The target is 3-dehydroquinate dehydratase from Yersinia pseudotuberculosis serotype IB.

Target sequence: MSDKFHILLLNGPNLNLLGTREPEKYGYTTLAEIVSQLEIQAQGMDVALSHLQSNAEHALIDSIHQARGNTDFILINPAAFTHTSVALRDALLGVQIPFIEIHLSNVHAREPFRHHSYLSDIAVGVICGLGADGYNFALQAAVNRLSKSN

Starting minibinder sequence: SKEELKKKIKELKKEMGKIAYEFYKEKGASIVVEVGGKYYILIHTDDGVEAPPYQPKPENMSYKDKDSKEKAKRLTELLEEYLELDEELKKQ

Co-folded model of the target and the binder:
């Protein structure tokens, strides 16, 4: 492959509704637009970007398993699974691929049950409260980190 | 020297990361600062901090309480120094 790094973008449940559901909270940018902008950014950085959005926990877990041995970094917006999924946490621990956790909104400005993340203590870092821009920052941060590991 | 620059950069990243983590834990959001007309998110990481630049200007950069203003000011100063040293390291 001619690409320098391989990065997997995962989006959890209901993120396929971005741009139409609660746009004051989540923004007006669709997931397709976010992914499209990230693909352009990745190509400019010689990064192979794979992506999956799923409402199914097992699909995200299986994708993480399949990333073992062929993926350098994971970017994940786990959506509701942030607060509920030990299984997703264990999948990420098991493959030992570094990842950045992304949230569009400020998680502390929402319901109290959204304040806890099963992923944040094992993530490389967490980006929250920046809307769709958080994805672009995450991709840049991942590449910067990968580039400095020489 | 190259090794001296690497040591100073590592120390700066750890200090920035500590401040960024405290802000994130207290405010539930990522802190962004402006240096040289660019906006940097400060992401606490296991080896200190990642500070990727981004344009356009993020909407949520106004910090009104004394503690947040102090953290933003300190991070701006540290990031300015970090960026200068990082650029010097890349030229060596």
């Amino acid at each position: 492959m001619s690409d320098k790094f391989h990065i997997l973008l995962l989006n959890g449940p209901n993120l396929n509704l971005l741009g139409t559901r609660e746009p004051e909270k989540y923004g007006y940018t669709t997931l397709a637009e976010i992914v499209s902008q990230l693909e352009i950014q990745a190509q400019g950085m010689d990064v192979a970007l794979s992506h999956l959005q799923s409402n199914a926990e097992h699909a995200l877990i299986d994708s993480i398993h399949q990333a073992r041995g062929n993926t350098d970094f994971i970017l994940i917006n786990p959506a509701a699974f942030t607060h509920t999924s030990v299984a997703l946490r264990d999948a990420l621990l098991g493959v030992q691929i570094p990842f950045i956790e992304i949230h569009l909104s400020n998680v502390h400005a929402r319901e109290p049950f959204r304040h806890h993340s099963y992923l944040s203590d094992i993530a490389v870092g967490v980006i929250c409260g920046l809307g769709a821009d958080g994805y672009n920052f995450a991709l840049q941060a991942a590449v910067n980190r990968l580039s400095k590991s020489n | 020297s190259k090794e001296e620059l690497k040591k100073k950069i590592k120390e700066l990243k750890k200090e920035m990361g500590k401040i960024a983590y405290e802000f994130y834990k207290e405010k539930g959001a990522s802190i962004v600062v402006e240096v040289g007309g660019k906006y940097y998110i400060l992401i606490h990481t296991d080896d200190g901090v990642e500070a990727p630049p981004y344009q356009p200007k993020p909407e949520n950069m106004s910090y009104k309480d004394k503690d947040s203003k102090e953290k933003a000011k300190r991070l701006t100063e540290l990031l300015e120094e970090y960026l200068e040293l990082d650029e010097e390291l890349k030229k060596q």

All structures and binding effects described here come from computation, not from measurement.

The first variant carries V32D and Y54N. In the starting binder, its parent, strand residue V32 packs against target L130, while loop residue Y54 lies against target D133, N136 and F137 and hydrogen-bonds to D133. The variant is predicted to underperform the parent and has no reliable pose. A charge beside a leucine is a plausible cause, though the lost tyrosine contacts may also matter.

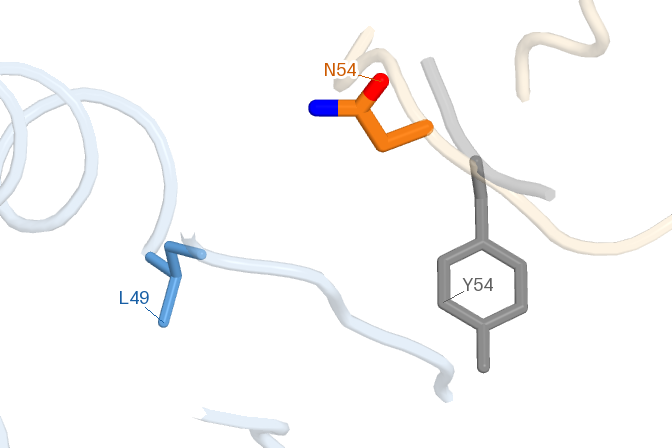
Y54N near target L49, with the old binder overlaid on the new pose, the old side chain gray, the new one orange and target residues blue. Only one of the repeated predictions is pictured each time, with dashes for its possible hydrogen bonds; only those that persist from model to model count as bonds in the text.

A29L alters a loop residue that grazes target N106 and C128, and I41Y replaces a strand residue resting on target I127, L130 and F137. Together they lower predicted affinity. No bound arrangement is well defined, possibly because tyrosine is too large for the space over this hydrophobic patch.

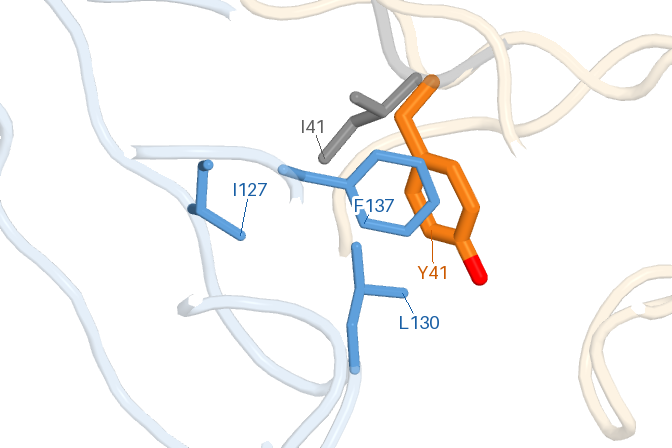
I41Y with target I127, L130 and F137.

G28H and Y54L both fall in binder loops. G28 lightly touches target N106, V107, H108 and C128, and Y54 covers target D133, N136 and F137. This variant is modelled to engage the target less strongly than the parent does, and its placement is uncertain. The loop may need glycine's small size or backbone freedom, but that effect cannot be separated from Y54L.

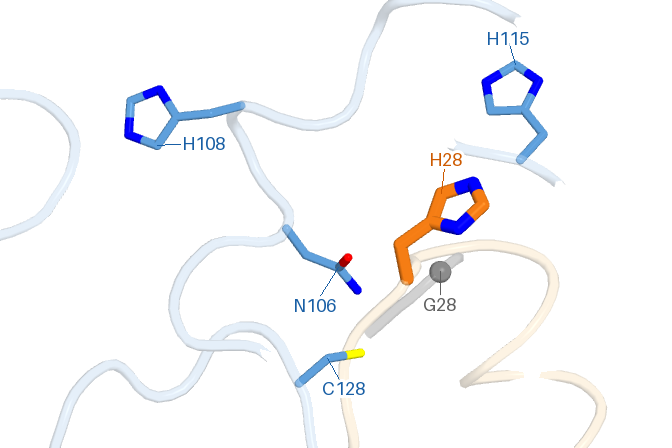
G28H with target N106, H108, H115 and C128.

The next changes are K27D, at a first-helix residue with a backbone hydrogen bond to target N106, and A29Y, where alanine only brushes target N106 and C128. So edited, the binder is expected to bind about as strongly, and the parent is retained. The pose shifts: D27 makes a backbone hydrogen bond to target H108, and Y29 packs against target N106, H108 and C128. Binder Y21 and Y24 reach target S120, but V32 leaves target L130 and I41 leaves target I127, so gains and losses may cancel.

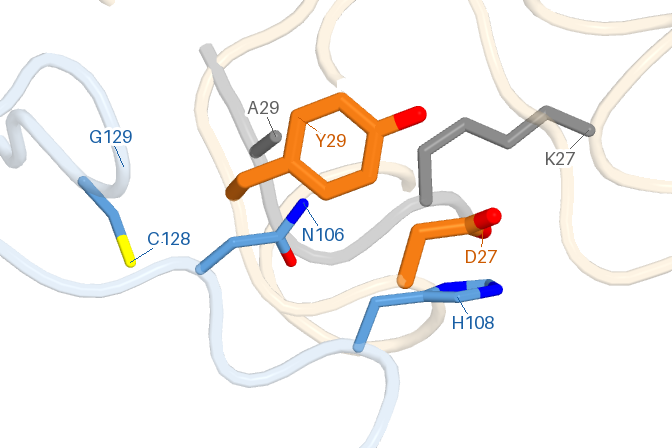
K27D and A29Y with target N106, H108, C128 and G129.

I41A shortens the strand side chain that meets target I127, L130 and F137, while S62E alters a loop residue with no steady target contact. The binder with both is predicted to outbind the parent by a wide margin and becomes the new parent. A41 touches only target F137, E62 still has no steady partner, and binder S30 gains packing against target L130. A smaller residue at 41 may let the binder settle closer, although a contribution from E62 is not excluded.

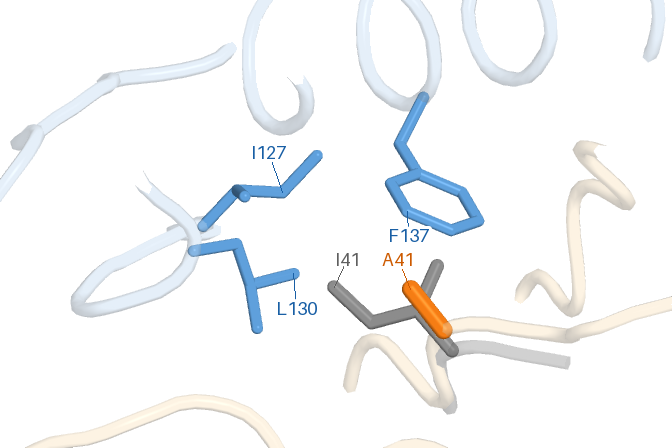
I41A with target I127, L130 and F137.

On this parent, E26T changes a helix residue in marginal contact with target H108, and A41F enlarges the alanine facing target F137. The pair sharply lowers computed affinity and leaves no dependable pose. As with tyrosine earlier, an aromatic ring at 41 probably crowds the interface, however well it matches the patch's hydrophobic character.

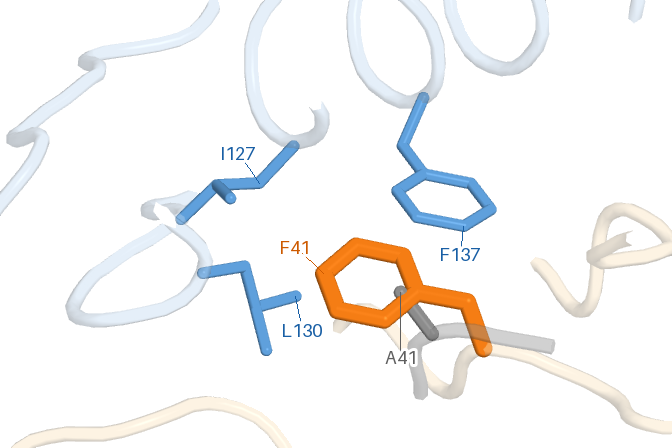
A41F with target I127, L130 and F137.

A41E replaces the same alanine against target F137, and D46P replaces a loop aspartate that forms a salt bridge with target R145. The variant is predicted to engage the target far less strongly than the parent does. It cannot be placed with confidence. Burying a carboxylate, removing the salt bridge and restricting the loop with proline could each contribute.

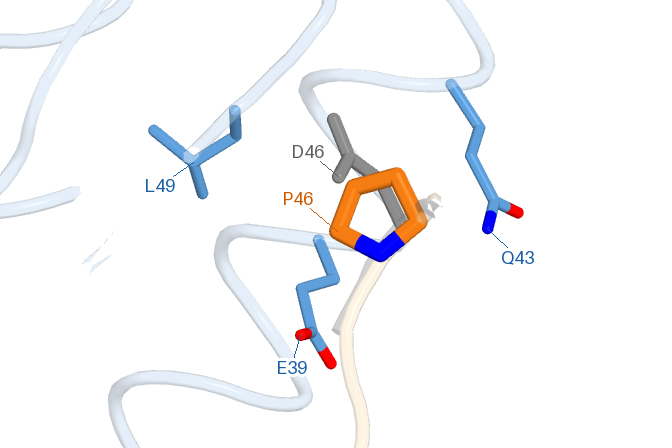
D46P with target E39, Q43 and L49, the old binder overlaid on the new pose.

I43K is paired with D47Q. Strand residue I43 rests on target G125 and I127, and loop residue D47 makes another salt bridge to target R145. With these changes, the binder is expected to bind much less strongly. No clear pose emerges, which is consistent with placing a charge on a nonpolar surface while removing a favorable charge pair.

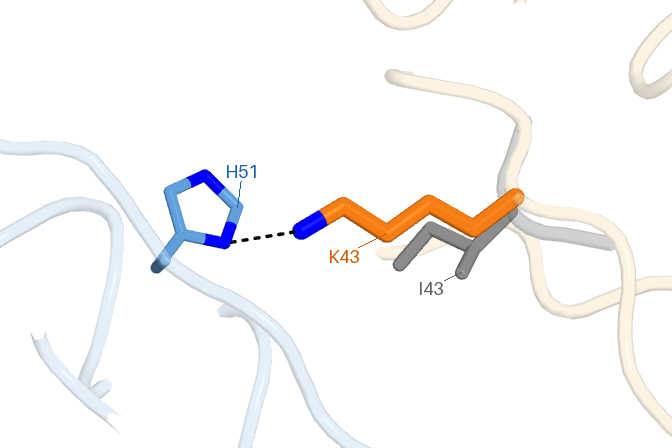
I43K with target H51, the old binder overlaid on the new pose.

S30Y replaces a loop serine that packs against target L130 and hydrogen-bonds to the backbone of target C128 through both its own backbone and its hydroxyl. Alongside it, D46T removes an acidic partner of target R145. This binder is predicted to fall far below the parent, with no trustworthy pose. Tyrosine probably cannot reproduce serine's short reach to the target backbone, and the lost charge may add to the cost.

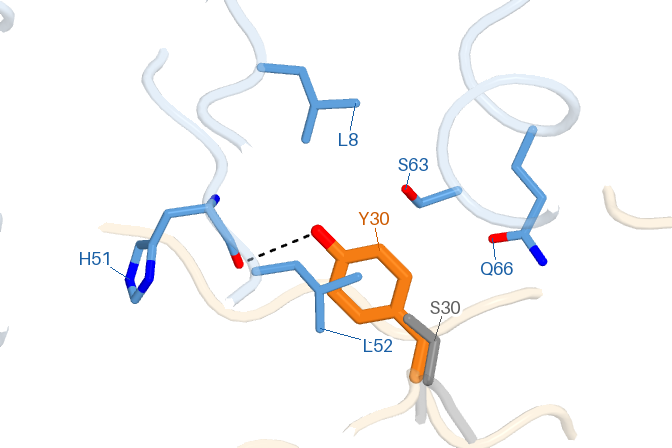
S30Y with target L8, H51, L52, S63 and Q66, the old binder overlaid on the new pose.

S30L and V32W enlarge residues that both touch target L130, with S30 also bonded to target C128. The effect is a large drop in predicted affinity. The bound geometry is unresolved, but leucine has no hydroxyl to offer the target backbone, and either larger side chain could hold the surfaces apart.

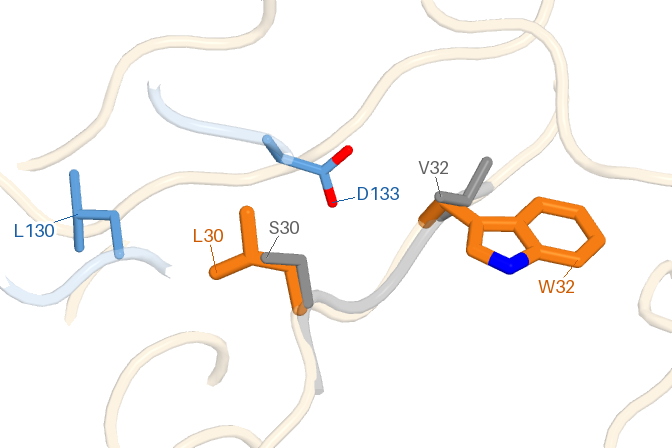
S30L and V32W with target L130 and D133, the old binder overlaid on the new pose.

K27L comes with Y54T. In the parent, K27 has a backbone hydrogen bond to target N106, and Y54 lies on target D133, N136 and F137. The variant is computed to engage the target far less strongly. L27 keeps the backbone bond, while T54 touches only target F137. Binder G28 loses its backbone bond to target V107, and binder P52 and P58 part from target A141 and F137, respectively. Loosening near both changes may explain the drop, so neither can be singled out.

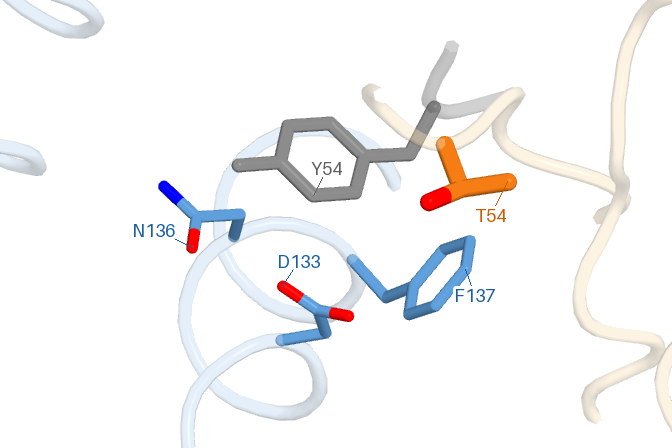
Y54T with target D133, N136 and F137.

S30V replaces the serine bonded to target C128, and P52A replaces a strand proline lying on target F137, Q140 and A141. Edited this way, the binder is expected to bind far less strongly, and it finds no convincing pose. The other replacements of S30 suggest that losing the small hydroxyl side chain is the likelier cause.

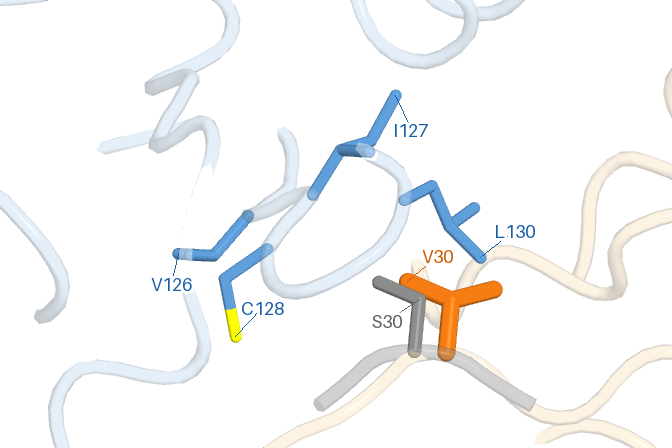
S30V with target V126, I127, C128 and L130.

G28Y adds a ring to the loop glycine, whose backbone now hydrogen-bonds to target V107 and H108, and Y39M alters a strand residue that skims target F137. The binder is predicted to underperform the parent by a large margin. Y28 packs against target H108 without those backbone bonds, and M39 remains peripheral. Binder K57 gains a salt bridge to target D133, but Y24 loses target C128 and T45 loses target V124. Side-chain packing seems a poor substitute for glycine's close backbone approach.

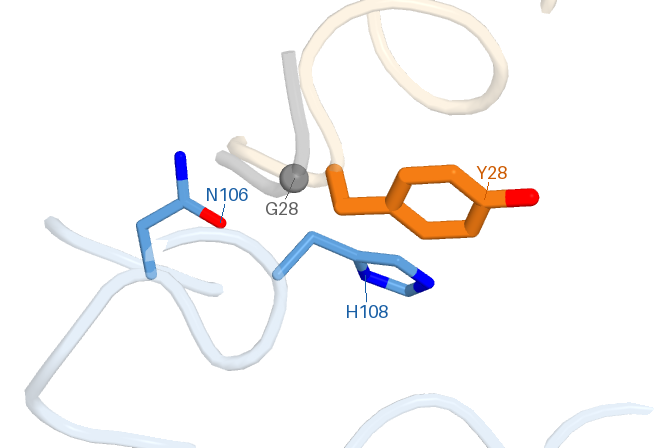
G28Y with target N106 and H108.

P52A returns, now with P53Y. These adjacent strand prolines face a target helix, P52 touching its F137, Q140 and A141, and P53 its Q140. The changes raise predicted affinity, and both are carried forward. A52 keeps the proline's partners, whereas Y53 only grazes target F137 and Q140. Backbone hydrogen bonds appear from binder A51 to target N144 and from binder E26 to target H108, while Y54 leaves target D133. Removing the prolines may free the strand to align better with the target.

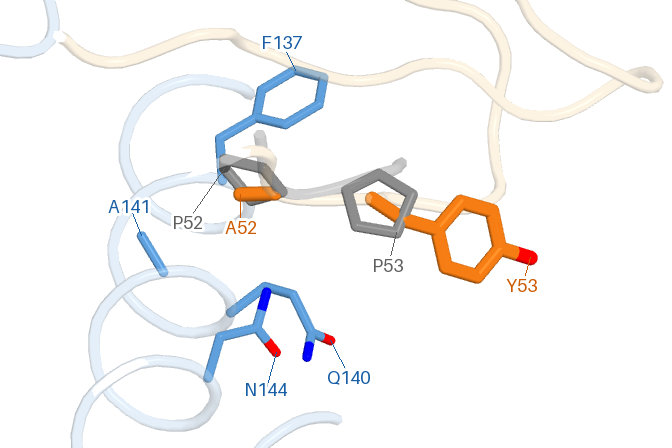
P52A and P53Y with target F137, Q140, A141 and N144.

K25S changes a helix residue whose backbone bonds to target H108, and T45W enlarges a loop residue resting on target V124. The variant is modelled to engage the target much less strongly than the new parent does. S25 keeps its bond, and W45 spreads over target I100, V124, G125, A141 and R145. However, binder D47 loses its salt bridge to target R145, V32 leaves target F137, and E26 loses its bond to target H108. The tryptophan may win its contacts by displacing more useful ones.

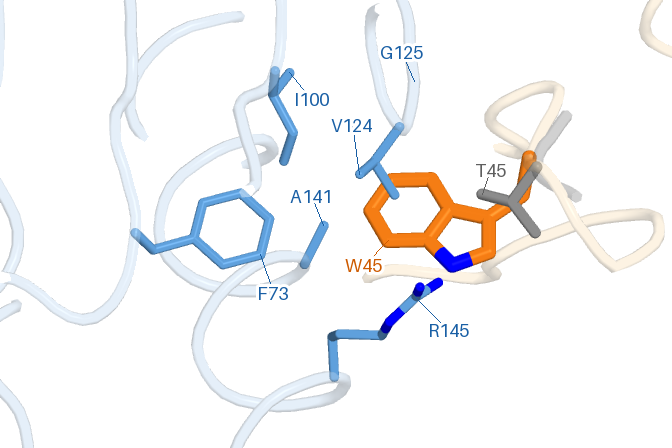
T45W with target F73, I100, V124, G125, A141 and R145.

H44I alters a strand residue at the edge of target V124 and G125, and P58H replaces a loop proline packed against target F137. With both, the binder is expected to bind less strongly. I44 stays marginal, while H58 hydrogen-bonds to target T29 and D133. Binder T45 gains contact with target R145, but Y24 leaves target V126 and E50 loses its salt bridge to target K148. The new polar contacts, which compete with water, may not repay these losses.

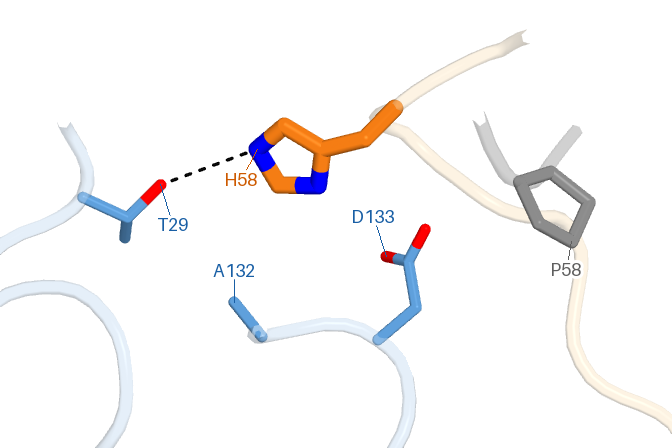
P58H with target T29, A132 and D133, the old binder overlaid on the new pose.

S30L is next combined with H44L, replacing the serine bonded to target C128 and the histidine that brushes target V124 and G125. This binder is predicted to trail the parent by a long way and has no reliable pose. Every replacement of S30 gives this result whatever change accompanies it, which points to the serine as the common cause.

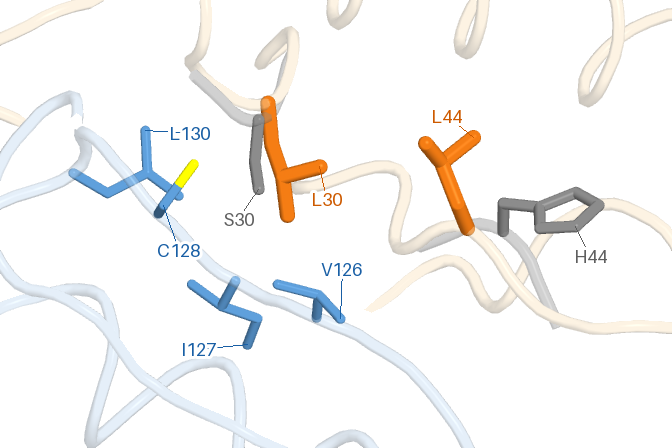
S30L and H44L with target V126, I127, C128 and L130.

Y54S and E59D shorten two loop residues. Y54 now packs against target N136 and F137, and E59 scarcely reaches target D133. The pair slightly raises predicted affinity and is kept. S54 still touches target F137 and D59 remains peripheral, while binder P58 gains target D133 and A52 loses target F137. The contacts do not clearly explain the small gain, but the ring at 54 appears dispensable in this parent.

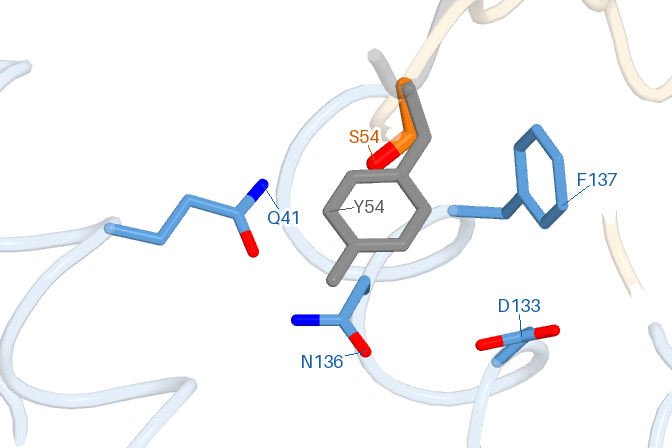
Y54S with target Q41, D133, N136 and F137.

The best design overall carries I41A, P52A, P53Y, Y54S, E59D and S62E. It is predicted to bind far more strongly than the starting binder, and its interface is modelled with confidence.

Final sequence: SKEELKKKIKELKKEMGKIAYEFYKEKGASIVVEVGGKYYALIHTDDGVEAAYSQPKPDNMEYKDKDSKEKAKRLTELLEEYLELDEELKKQ

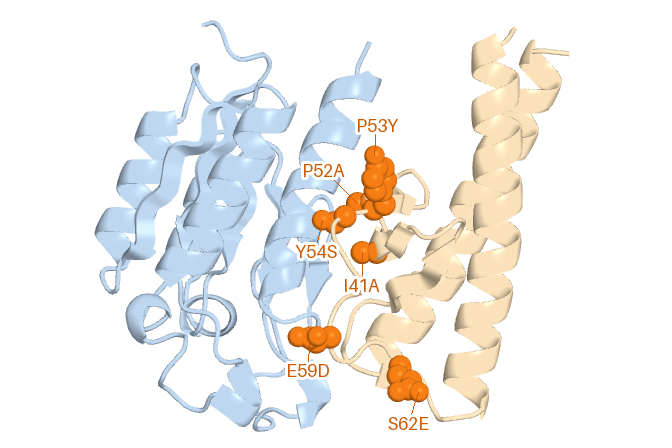
The final complex, with the target pale blue, the binder pale orange and side chains that differ from the start as orange spheres.

The predictions favor a binder that brings a loop of small residues close to the target backbone. Binder G28 hydrogen-bonds to target V107, and S30 bonds to target C128 while packing against target L130. Beside this loop, they favor nonpolar side chains of modest size: V32 on target L130 and F137, A41 on target F137, and I43 on target G125 and I127. Binder Y24 covers target V126 and C128, T45 meets target V124, and P58 rests on target D133 and F137.

Along the target helix, the favored design pairs acidic D46 and D47 with target R145, and E50 with target K148. It also lacks prolines at binder positions 52 and 53, next to a backbone bond from A51 to target N144, and accepts a small polar residue at 54. Because the changes come in pairs, these individual preferences remain inferences. The predictions argue against replacing binder G28 or S30, placing charge at 32, 41 or 43, adding aromatic bulk at 32, 41 or 45, and giving up the salt bridges to target R145.